Designing an antibody against the S1-like domain of C146.08c

The starting design is an antibody Fv that sits over a loop and the neighbouring strands of its target, the S1-like domain of Schizosaccharomyces pombe protein C146.08c. All structures and binding outcomes here are computed predictions, not experimental measurements.

Target: SFDPPARLEKDQVVAKVVQLKGSALFMVVENNGQELLVEMPPKYRNKIWVRRNGFVIVDKSEFLEKDNKIDGTILYV

Starting design: VH: QVQLVQSGAEVKKPGASVKVSCKASGYTSTSYQDNWVRQAPGQGLEWMGEINTANDYIYYDEKFQGRVTMTRDTSISTAYMELSRLRSDDTAVYYCARTISGKGSSESYWGQGTTVTVSS VL: DIQMTQSPSFLSASVGDRVTITCRASQSIRDKLAWYQQKPEKAPKRLIYKASRLDSGVPSRFSGSGSGTEFTLTISSLQPEDFATYYCQQSTGTTSTFGQGTKLEIK

The predicted pose of the binder on its target:
């Protein structure tokens, strides 16, 4: 897994993985109960494994203004 | 301006399969979502699934999982939806719809629809 | 599954009226809601995306509002070309769901 950052940047959140949706897509939940659909960046696929009930740091910044089902990308596991 | 043109009407018997095509012309984008939506006579809209070209992920509605296959051929700008093991209640107009999204923008285009009639 | 319930299912109104159509989601969909207009024997046309953003070329008399579980489409001054069926659509997670539709007819 990646090393976590010392601090979260704006629009980065910690979330728990609740369901795997294929090799690169995951449903995750924030502490406030908000569900997000997130993707593993291509550069980490088949190198970093995400487990159900594990925790990830998600970057939402590129998706906040987009009309898309994807809500963010996984930065750290 | 983007246009989506679908293949012509089909008449099928129960148990057969149908494959509807949707050809895009005009502005070309490499990042879009293609959706398939159907509408039975006198009924509302029913989402069937989506293919996202950014990561080639395909999302199917649970109702159609196992019977629907969505594909694309980028060399001819054409999307396909194939529905197998047809039943009479699959009679509907089938639409393709493309969303092209950017930061703070979104464009929606629809095909003209393809009527599929399933009767014995 | 997220259910989307529109109200009313049928609406009769006159040219010039202010019309509102409501869509409720069975759970929060944040702002991932679109509104569509469909005329007989035509493909749907999207009017609104992300709950409140107007599609290009859509008249400003159309507006959308809401977030979470309750959403409203408003037509501020109804025109003859606005008589149609209207649908909301949610697109959260890996699924999408249309409401059952609202048929808007001339009074």
């Amino acid at each position: 897994s990646f090393d976590p950052p010392a601090r979260l940047e704006k629009d980065q959140v910690v979330a728990k993985v609740v369901q795997l949706k294929g090799s690169a897509l995951f449903m995750v939940v924030e502490n406030n109960g908000q569900e997000l659909l997130v993707e593993m960046p291509p550069k980490y696929r088949n190198k970093i494994w995400v487990r159900r009930n594990g925790f990830v740091i998600v970057d939402k910044s590129e998706f906040l203004e987009k009309d898309n089902k994807i809500d963010g990308t996984i930065l750290y596991v | 301006q983007v246009q989506l043109v679908q293949s012509g009407a089909e008449v099928k018997k129960p148990g057969a399969s149908v494959k509807v095509s949707c050809k895009a012309s005009g502005y070309t984008s490499t990042s879009y979502q293609d959706n398939w939506v159907r509408q039975a006579p006198g009924q509302g809209l029913e989402w069937m699934g989506e293919i996202n070209t950014a990561n080639d992920y395909i999302y199917y509605d649970e109702k159609f999982q196992g019977r629907v296959t969505m594909t694309r051929d980028t060399s001819i700008s054409t999307a396909y939806m194939e529905l197998s093991r047809l039943r009479s209640d699959d009679t509907a107009v089938y639409y393709c719809a493309r969303t092209i999204s950017g930061k703070g923008s979104s464009e929606s285009y629809w095909g003209q629809g393809t009527t599929v009639t399933v009767s014995s | 599954d997220i259910q989307m319930t529109q109200s009313p299912s049928f609406l009769s109104a006159s040219v010039g009226d202010r019309v509102t159509i409501t869509c409720r989601a069975s759970q929060s969909i944040r702002d991932k809601l679109a509104w569509y207009q469909q005329k007989p024997e035509k493909a749907p046309k999207r009017l609104i995306y992300k709950a409140s953003r107007l599609d290009s070329g859509v008249p400003s008399r159309f507006s959308g509002s809401g977030s979470g579980t309750e959403f409203t489409l408003t037509i501020s001054s109804l025109q003859p070309e606005d008589f149609a069926t209207y649908y909301c659509q949610q697109s959260t997670g890996t699924t999408s769901t249309f409401g059952q539709g609202t048929k808007l007819e001339i009074k």

Binder residues carry H: or L: for the heavy or light chain, and target residues have no prefix. Numbering is sequential along each chain.

The interface centres on the charged target loop from Glu65 to Asp71. Asp67 forms a salt bridge with L:Arg46 and is surrounded by L:Tyr49, H:Ser101 and H:Ser106. Lys69 pairs with H:Glu50, Glu65 with L:Arg53, and Asp71 with L:Arg30 and L:Lys32. Alongside, H:Tyr57 and H:Tyr59 cover a nonpolar patch around Leu25.

Step 1. With L:serine 96 changed to tyrosine, predicted binding is severely impaired. The serine only grazes Lys69, and with tyrosine the antibody can no longer be placed reliably on the target. There may be too little room for a ring beside that lysine. The starting design stays.

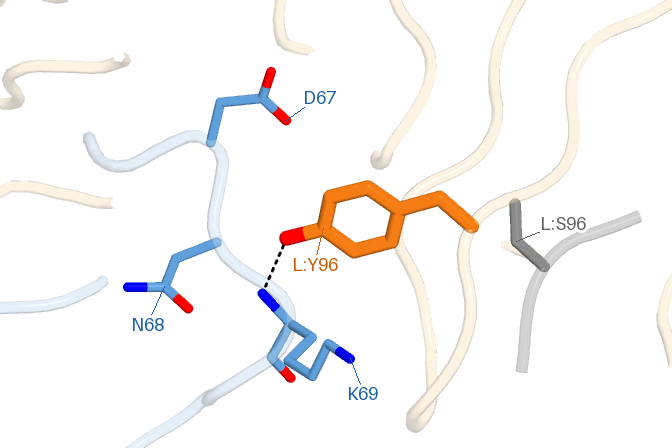
L:serine 96 to tyrosine near Asp67, Asn68 and Lys69, with the old side chain gray, the new one orange and target residues blue. Here and below, any dashes link polar atoms that lie close in one sampled model; the text counts only contacts that most of the models share.

Step 2. Three changes are modelled together: H:serine 31 to aspartate, H:glutamine 33 to arginine and H:serine 101 to glutamate. The predicted verdict is a loss. H:Asp31 gains a salt bridge to Lys66, H:Arg33 gains one to Asp67, and H:Glu101 lies against Lys66. However, the hydrogen bonds from H:Gly104 to Glu65 and H:Ser106 to Asp67 disappear, and H:Tyr59 leaves Leu25. The new pairs may cost more than they return, and the set is dropped.

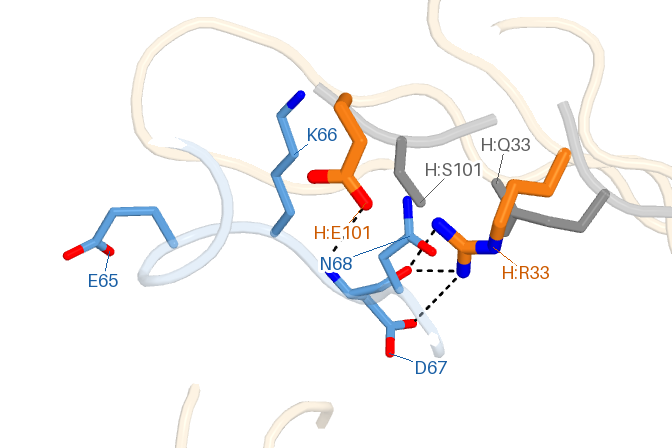
H:serine 101 to glutamate and H:glutamine 33 to arginine, beside Glu65 through Asn68.

Step 3. Changing H:serine 101 to glutamate alone raises predicted affinity. Like serine, glutamate touches Asp67 and hydrogen bonds to its backbone, but it also reaches Lys66. Its length, and perhaps its charge near the lysine, seem to outweigh the lost backbone bond between H:Gly104 and Glu65. This becomes the best design so far, and it points to the other two changes as the trouble in step 2.

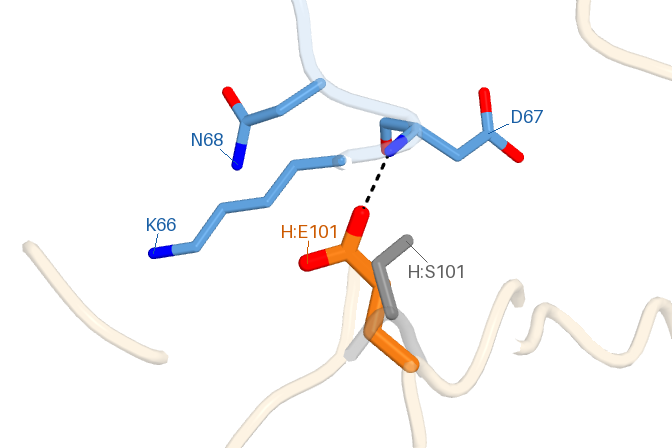
H:serine 101 to glutamate, with Lys66, Asp67 and Asn68.

Step 4. When L:serine 96 goes to glutamate, modelled binding is impaired. A glancing contact with Lys69 becomes close packing and a salt bridge, and light-chain hydrogen bonds appear at Glu35 and Lys21. These gains do not explain the loss. Since Lys69 already pairs with H:Glu50, a second carboxylate may crowd the site or poorly repay the cost of shedding water. Serine stays.

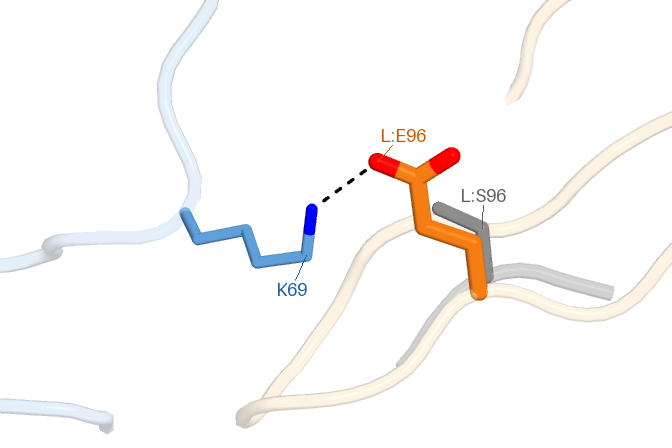
L:serine 96 to glutamate, beside Lys69.

Step 5. Next comes L:glutamine 27 to asparagine, and the computed verdict is neutral. Glutamine only brushes Glu35, and the shorter amide makes no lasting contact, so there is probably little to lose. Elsewhere, H:Asn55 gains a hydrogen bond to Glu39, while H:Glu101 comes close to the like charge of Asp67. The change is not kept.

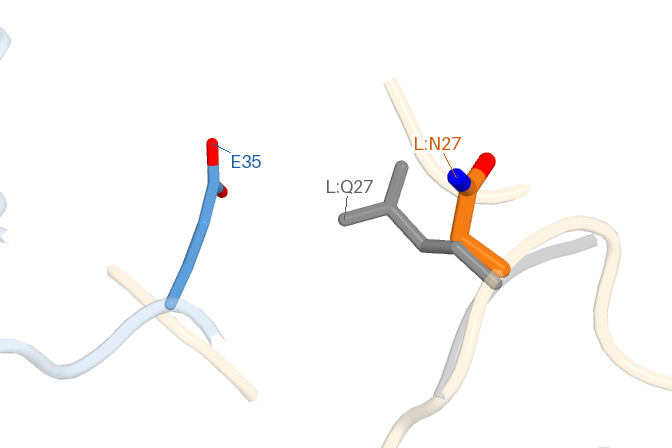
L:glutamine 27 to asparagine, near Glu35.

Step 6. Changing L:serine 96 to tyrosine, now with H:Glu101 present, sharply lowers expected affinity. Once again, a light touch on Lys69 gives way to a complex with no dependable arrangement. The same result in both backgrounds suggests that the bulky ring itself is the problem, and it is discarded.

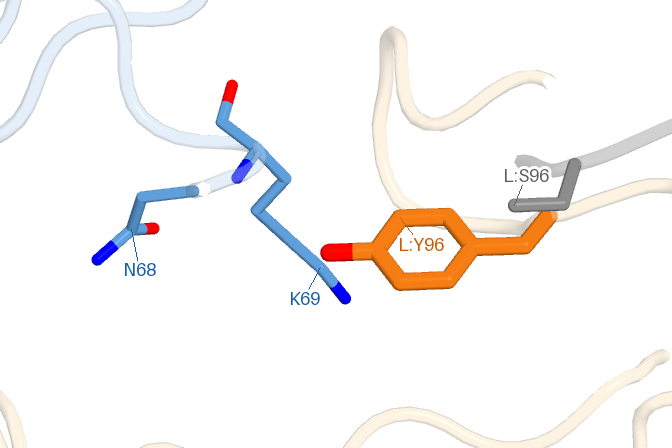
L:serine 96 to tyrosine, with Asn68 and Lys69.

Step 7. With H:glutamate 101 changed to valine, predicted binding is impaired. Valine still rests against Asp67 but gives up both the backbone hydrogen bond and the contact with Lys66. L:Lys50 picks up packing on both residues, while H:Tyr57 loses Ala24. A short, branched, nonpolar side chain apparently cannot do the glutamate's job, so glutamate remains.

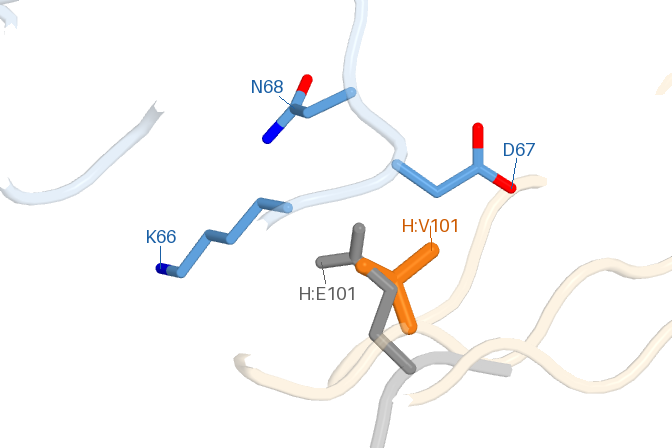
H:glutamate 101 to valine, beside Lys66, Asp67 and Asn68.

Step 8. This step combines L:lysine 50 to isoleucine, L:threonine 95 to glutamine and L:serine 96 to aspartate. The modelled verdict is a loss. L:Ile50 trades a hydrogen bond to the Leu64 backbone for packing against Glu65, L:Gln95 stays marginal, and L:Asp96 forms a salt bridge with Lys69. L:Tyr49 also comes away from Asp67. No single change can be blamed, though an extra acid at Lys69 again accompanies a loss. None is kept.

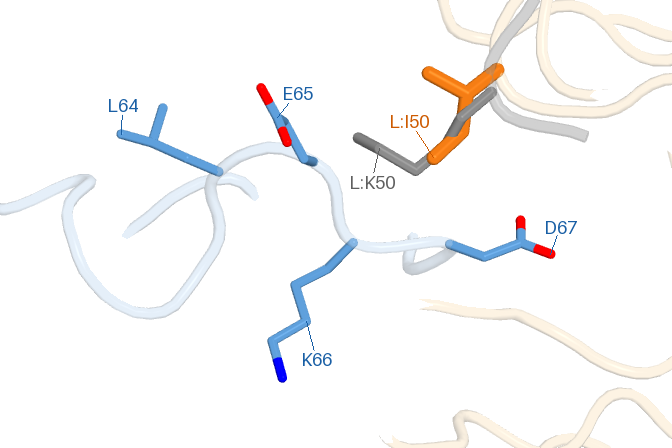
L:lysine 50 to isoleucine, with Leu64 through Asp67.

Step 9. Changing H:glutamate 101 to threonine lowers predicted affinity. Like valine, threonine retains only the packing against Asp67, and the return of the H:Gly104 bond to Glu65 does not compensate. Since a hydroxyl on a similar frame is not enough, reach or charge probably matters more than polarity alone. The step 3 design stands.

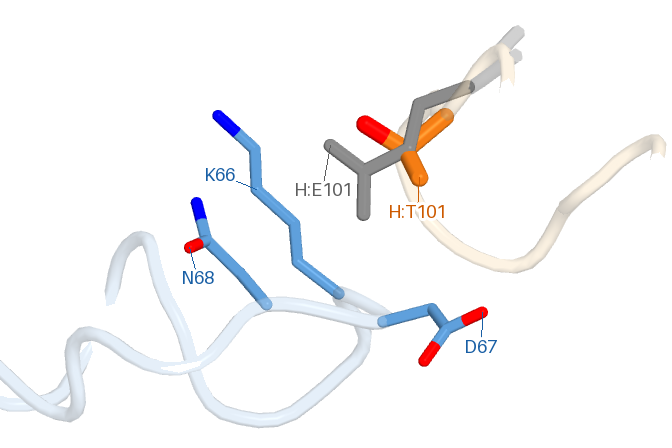
H:glutamate 101 to threonine, near Lys66, Asp67 and Asn68.

Step 10. When H:serine 106 goes to histidine, computed binding is impaired. Serine hydrogen bonds to Asp67, whereas histidine lies against that residue but bonds to the Glu65 backbone instead. H:Tyr57 also loses Ile70 while gaining a bond to Ala24. The small hydroxyl seems the better partner for the closely surrounded aspartate, and it is retained.

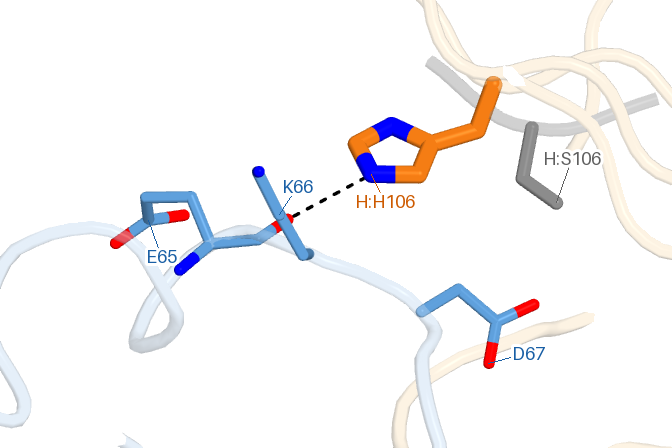
H:serine 106 to histidine, with Glu65, Lys66 and Asp67.

Step 11. For L:threonine 95 to arginine, the predicted verdict is a loss. Neither side chain does more than skim Lys69, and the small shifts elsewhere offer no clear explanation. A positive charge near that lysine may be unwelcome. Threonine stays.

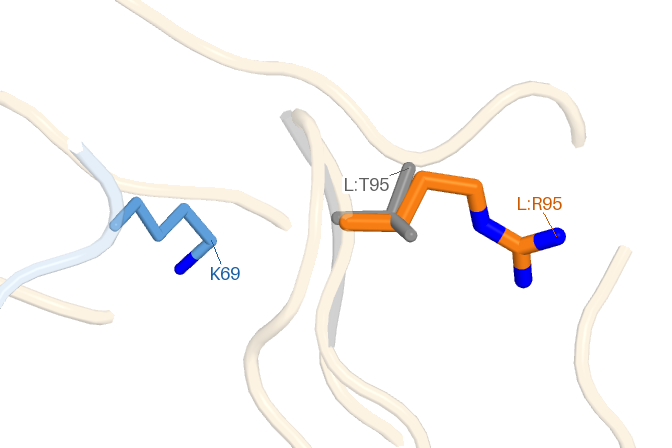
L:threonine 95 to arginine, beside Lys69.

Step 12. Introducing H:tyrosine 59 to glutamine, L:arginine 30 to tyrosine and L:threonine 95 to tyrosine greatly lowers expected affinity. No trustworthy pose emerges, so only what is removed can be described: a ring that lies against Leu25 and Lys69, an arginine that touches Gln34 and pairs with Asp71, and a peripheral threonine. Losing either of the first two could be costly, but the effects cannot be separated. All are dropped.

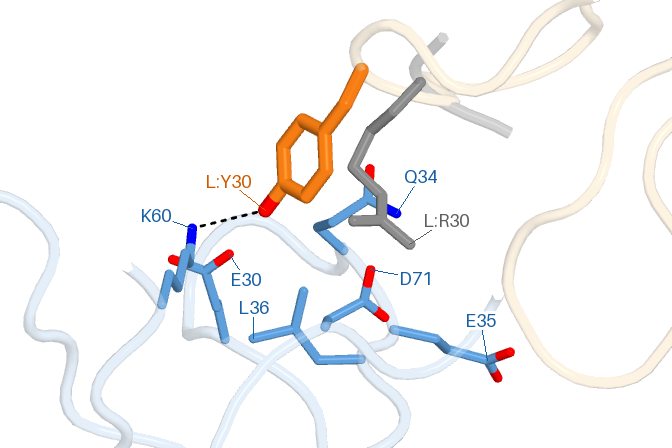
L:arginine 30 to tyrosine, with target residues including Gln34, Glu35 and Asp71.

Step 13. With H:tyrosine 57 to arginine, H:glutamate 101 to tyrosine and H:serine 106 to tyrosine, modelled binding is severely impaired. In the best design so far, H:Tyr57 contacts Ala24, Leu25 and Ile70 and hydrogen bonds to Glu39 and Arg45, while the other two hold Asp67. The variant's placement is too uncertain to read. Removing that ring while crowding two others against the loop plausibly disturbs both areas, and the set is discarded.

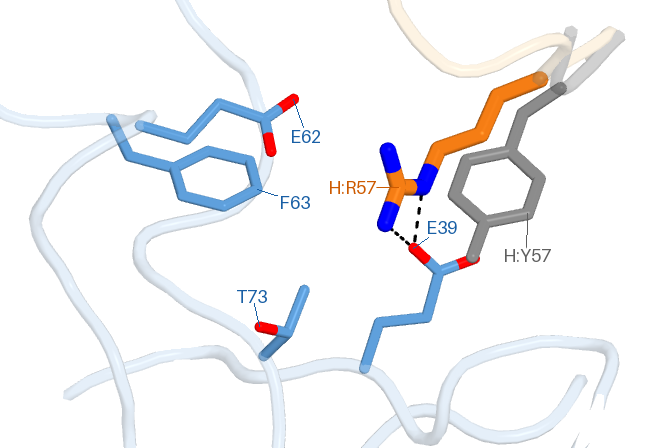
H:tyrosine 57 to arginine, with the old binder laid onto the new pose near Glu39, Glu62, Phe63 and Thr73.

Step 14. Next is H:asparagine 52 to aspartate, and the computed verdict is a slight gain. A faint contact with Asn68 becomes a hydrogen bond. Aspartate is nearly the same size and is probably a better acceptor for the target's amide. H:Glu101 sits near the like charge of Asp67, which may limit the benefit. The change is carried forward.

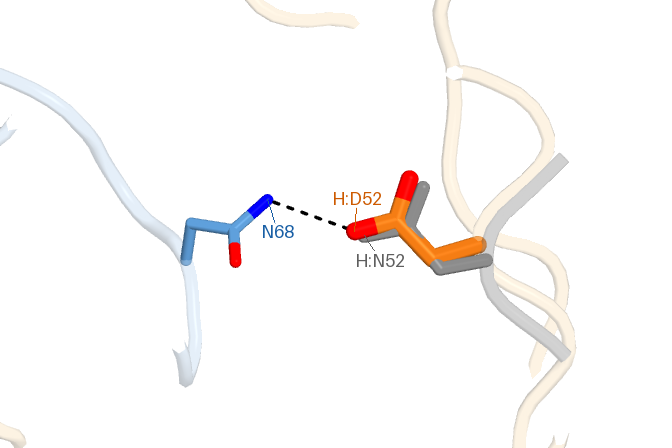
H:asparagine 52 to aspartate, beside Asn68.

Step 15. Introducing H:serine 31 to aspartate, H:glutamine 33 to arginine and H:glutamate 107 to asparagine slightly raises predicted affinity. Where glutamine hardly meets the loop, H:Arg33 forms a salt bridge with Asp67, bonds to its backbone and leans on Asn68. L:Ser96 gains a hydrogen bond to Lys69. Positions H:31 and H:107 make no stable target contact before or after. Unlike in step 2, H:Ser106 keeps its bond to Asp67, so H:Asp52 or H:Asn107 may help accommodate the arginine, although no variant isolates the cause. All three changes are kept.

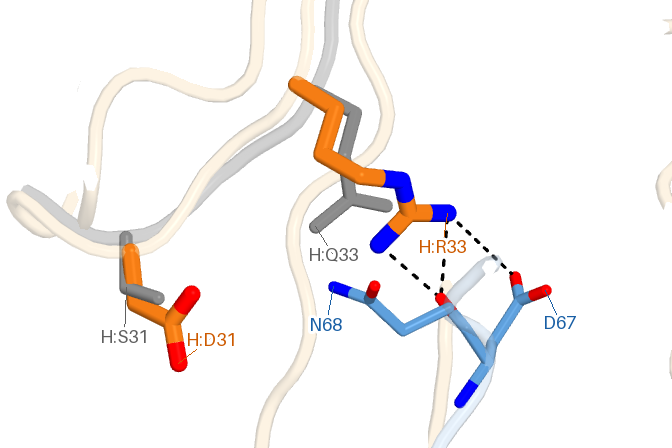
H:glutamine 33 to arginine and H:serine 31 to aspartate, with Asp67 and Asn68.

The best design overall comes from step 15 and carries H:Asp31, H:Arg33, H:Asp52, H:Glu101 and H:Asn107. It is predicted to bind far better than the start, with moderate confidence in the modelled interface.

Final design: VH: QVQLVQSGAEVKKPGASVKVSCKASGYTSTDYRDNWVRQAPGQGLEWMGEIDTANDYIYYDEKFQGRVTMTRDTSISTAYMELSRLRSDDTAVYYCARTIEGKGSSNSYWGQGTTVTVSS VL: DIQMTQSPSFLSASVGDRVTITCRASQSIRDKLAWYQQKPEKAPKRLIYKASRLDSGVPSRFSGSGSGTEFTLTISSLQPEDFATYYCQQSTGTTSTFGQGTKLEIK

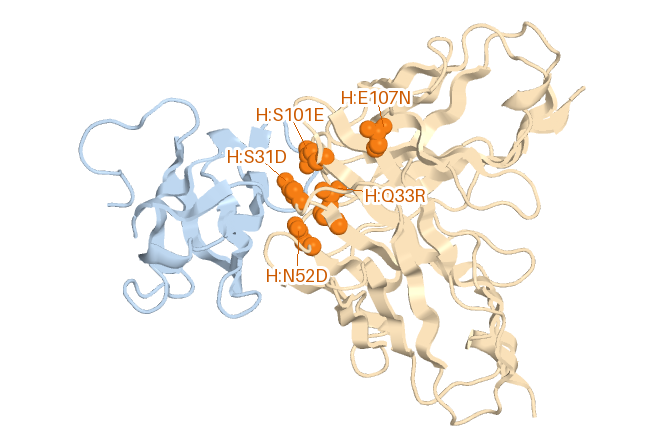
The final complex, with the target pale blue, the binder pale orange and side chains that differ from the start as orange spheres.

The predictions favor a binder that matches the target loop's charges and hydrogen bonds to its backbone. Asp67 takes arginines at H:33 and L:46, a ring at L:49 and a small hydroxyl at H:106. A long acidic side chain at H:101 reaches Lys66, a short one at H:52 meets Asn68, and H:Glu50 pairs with Lys69. Basic residues at L:30, L:32, L:50 and L:53 hold the loop's ends, and tyrosines at H:57 and H:59 cover the Leu25 patch, though none of these six is tested alone.

The predictions disfavor an aromatic ring or an extra acid at L:96, short branched residues at H:101, histidine at H:106 and arginine at L:95. A new salt bridge is not enough by itself, and the favored designs add polar contacts while preserving the existing hydrogen bonds to Asp67.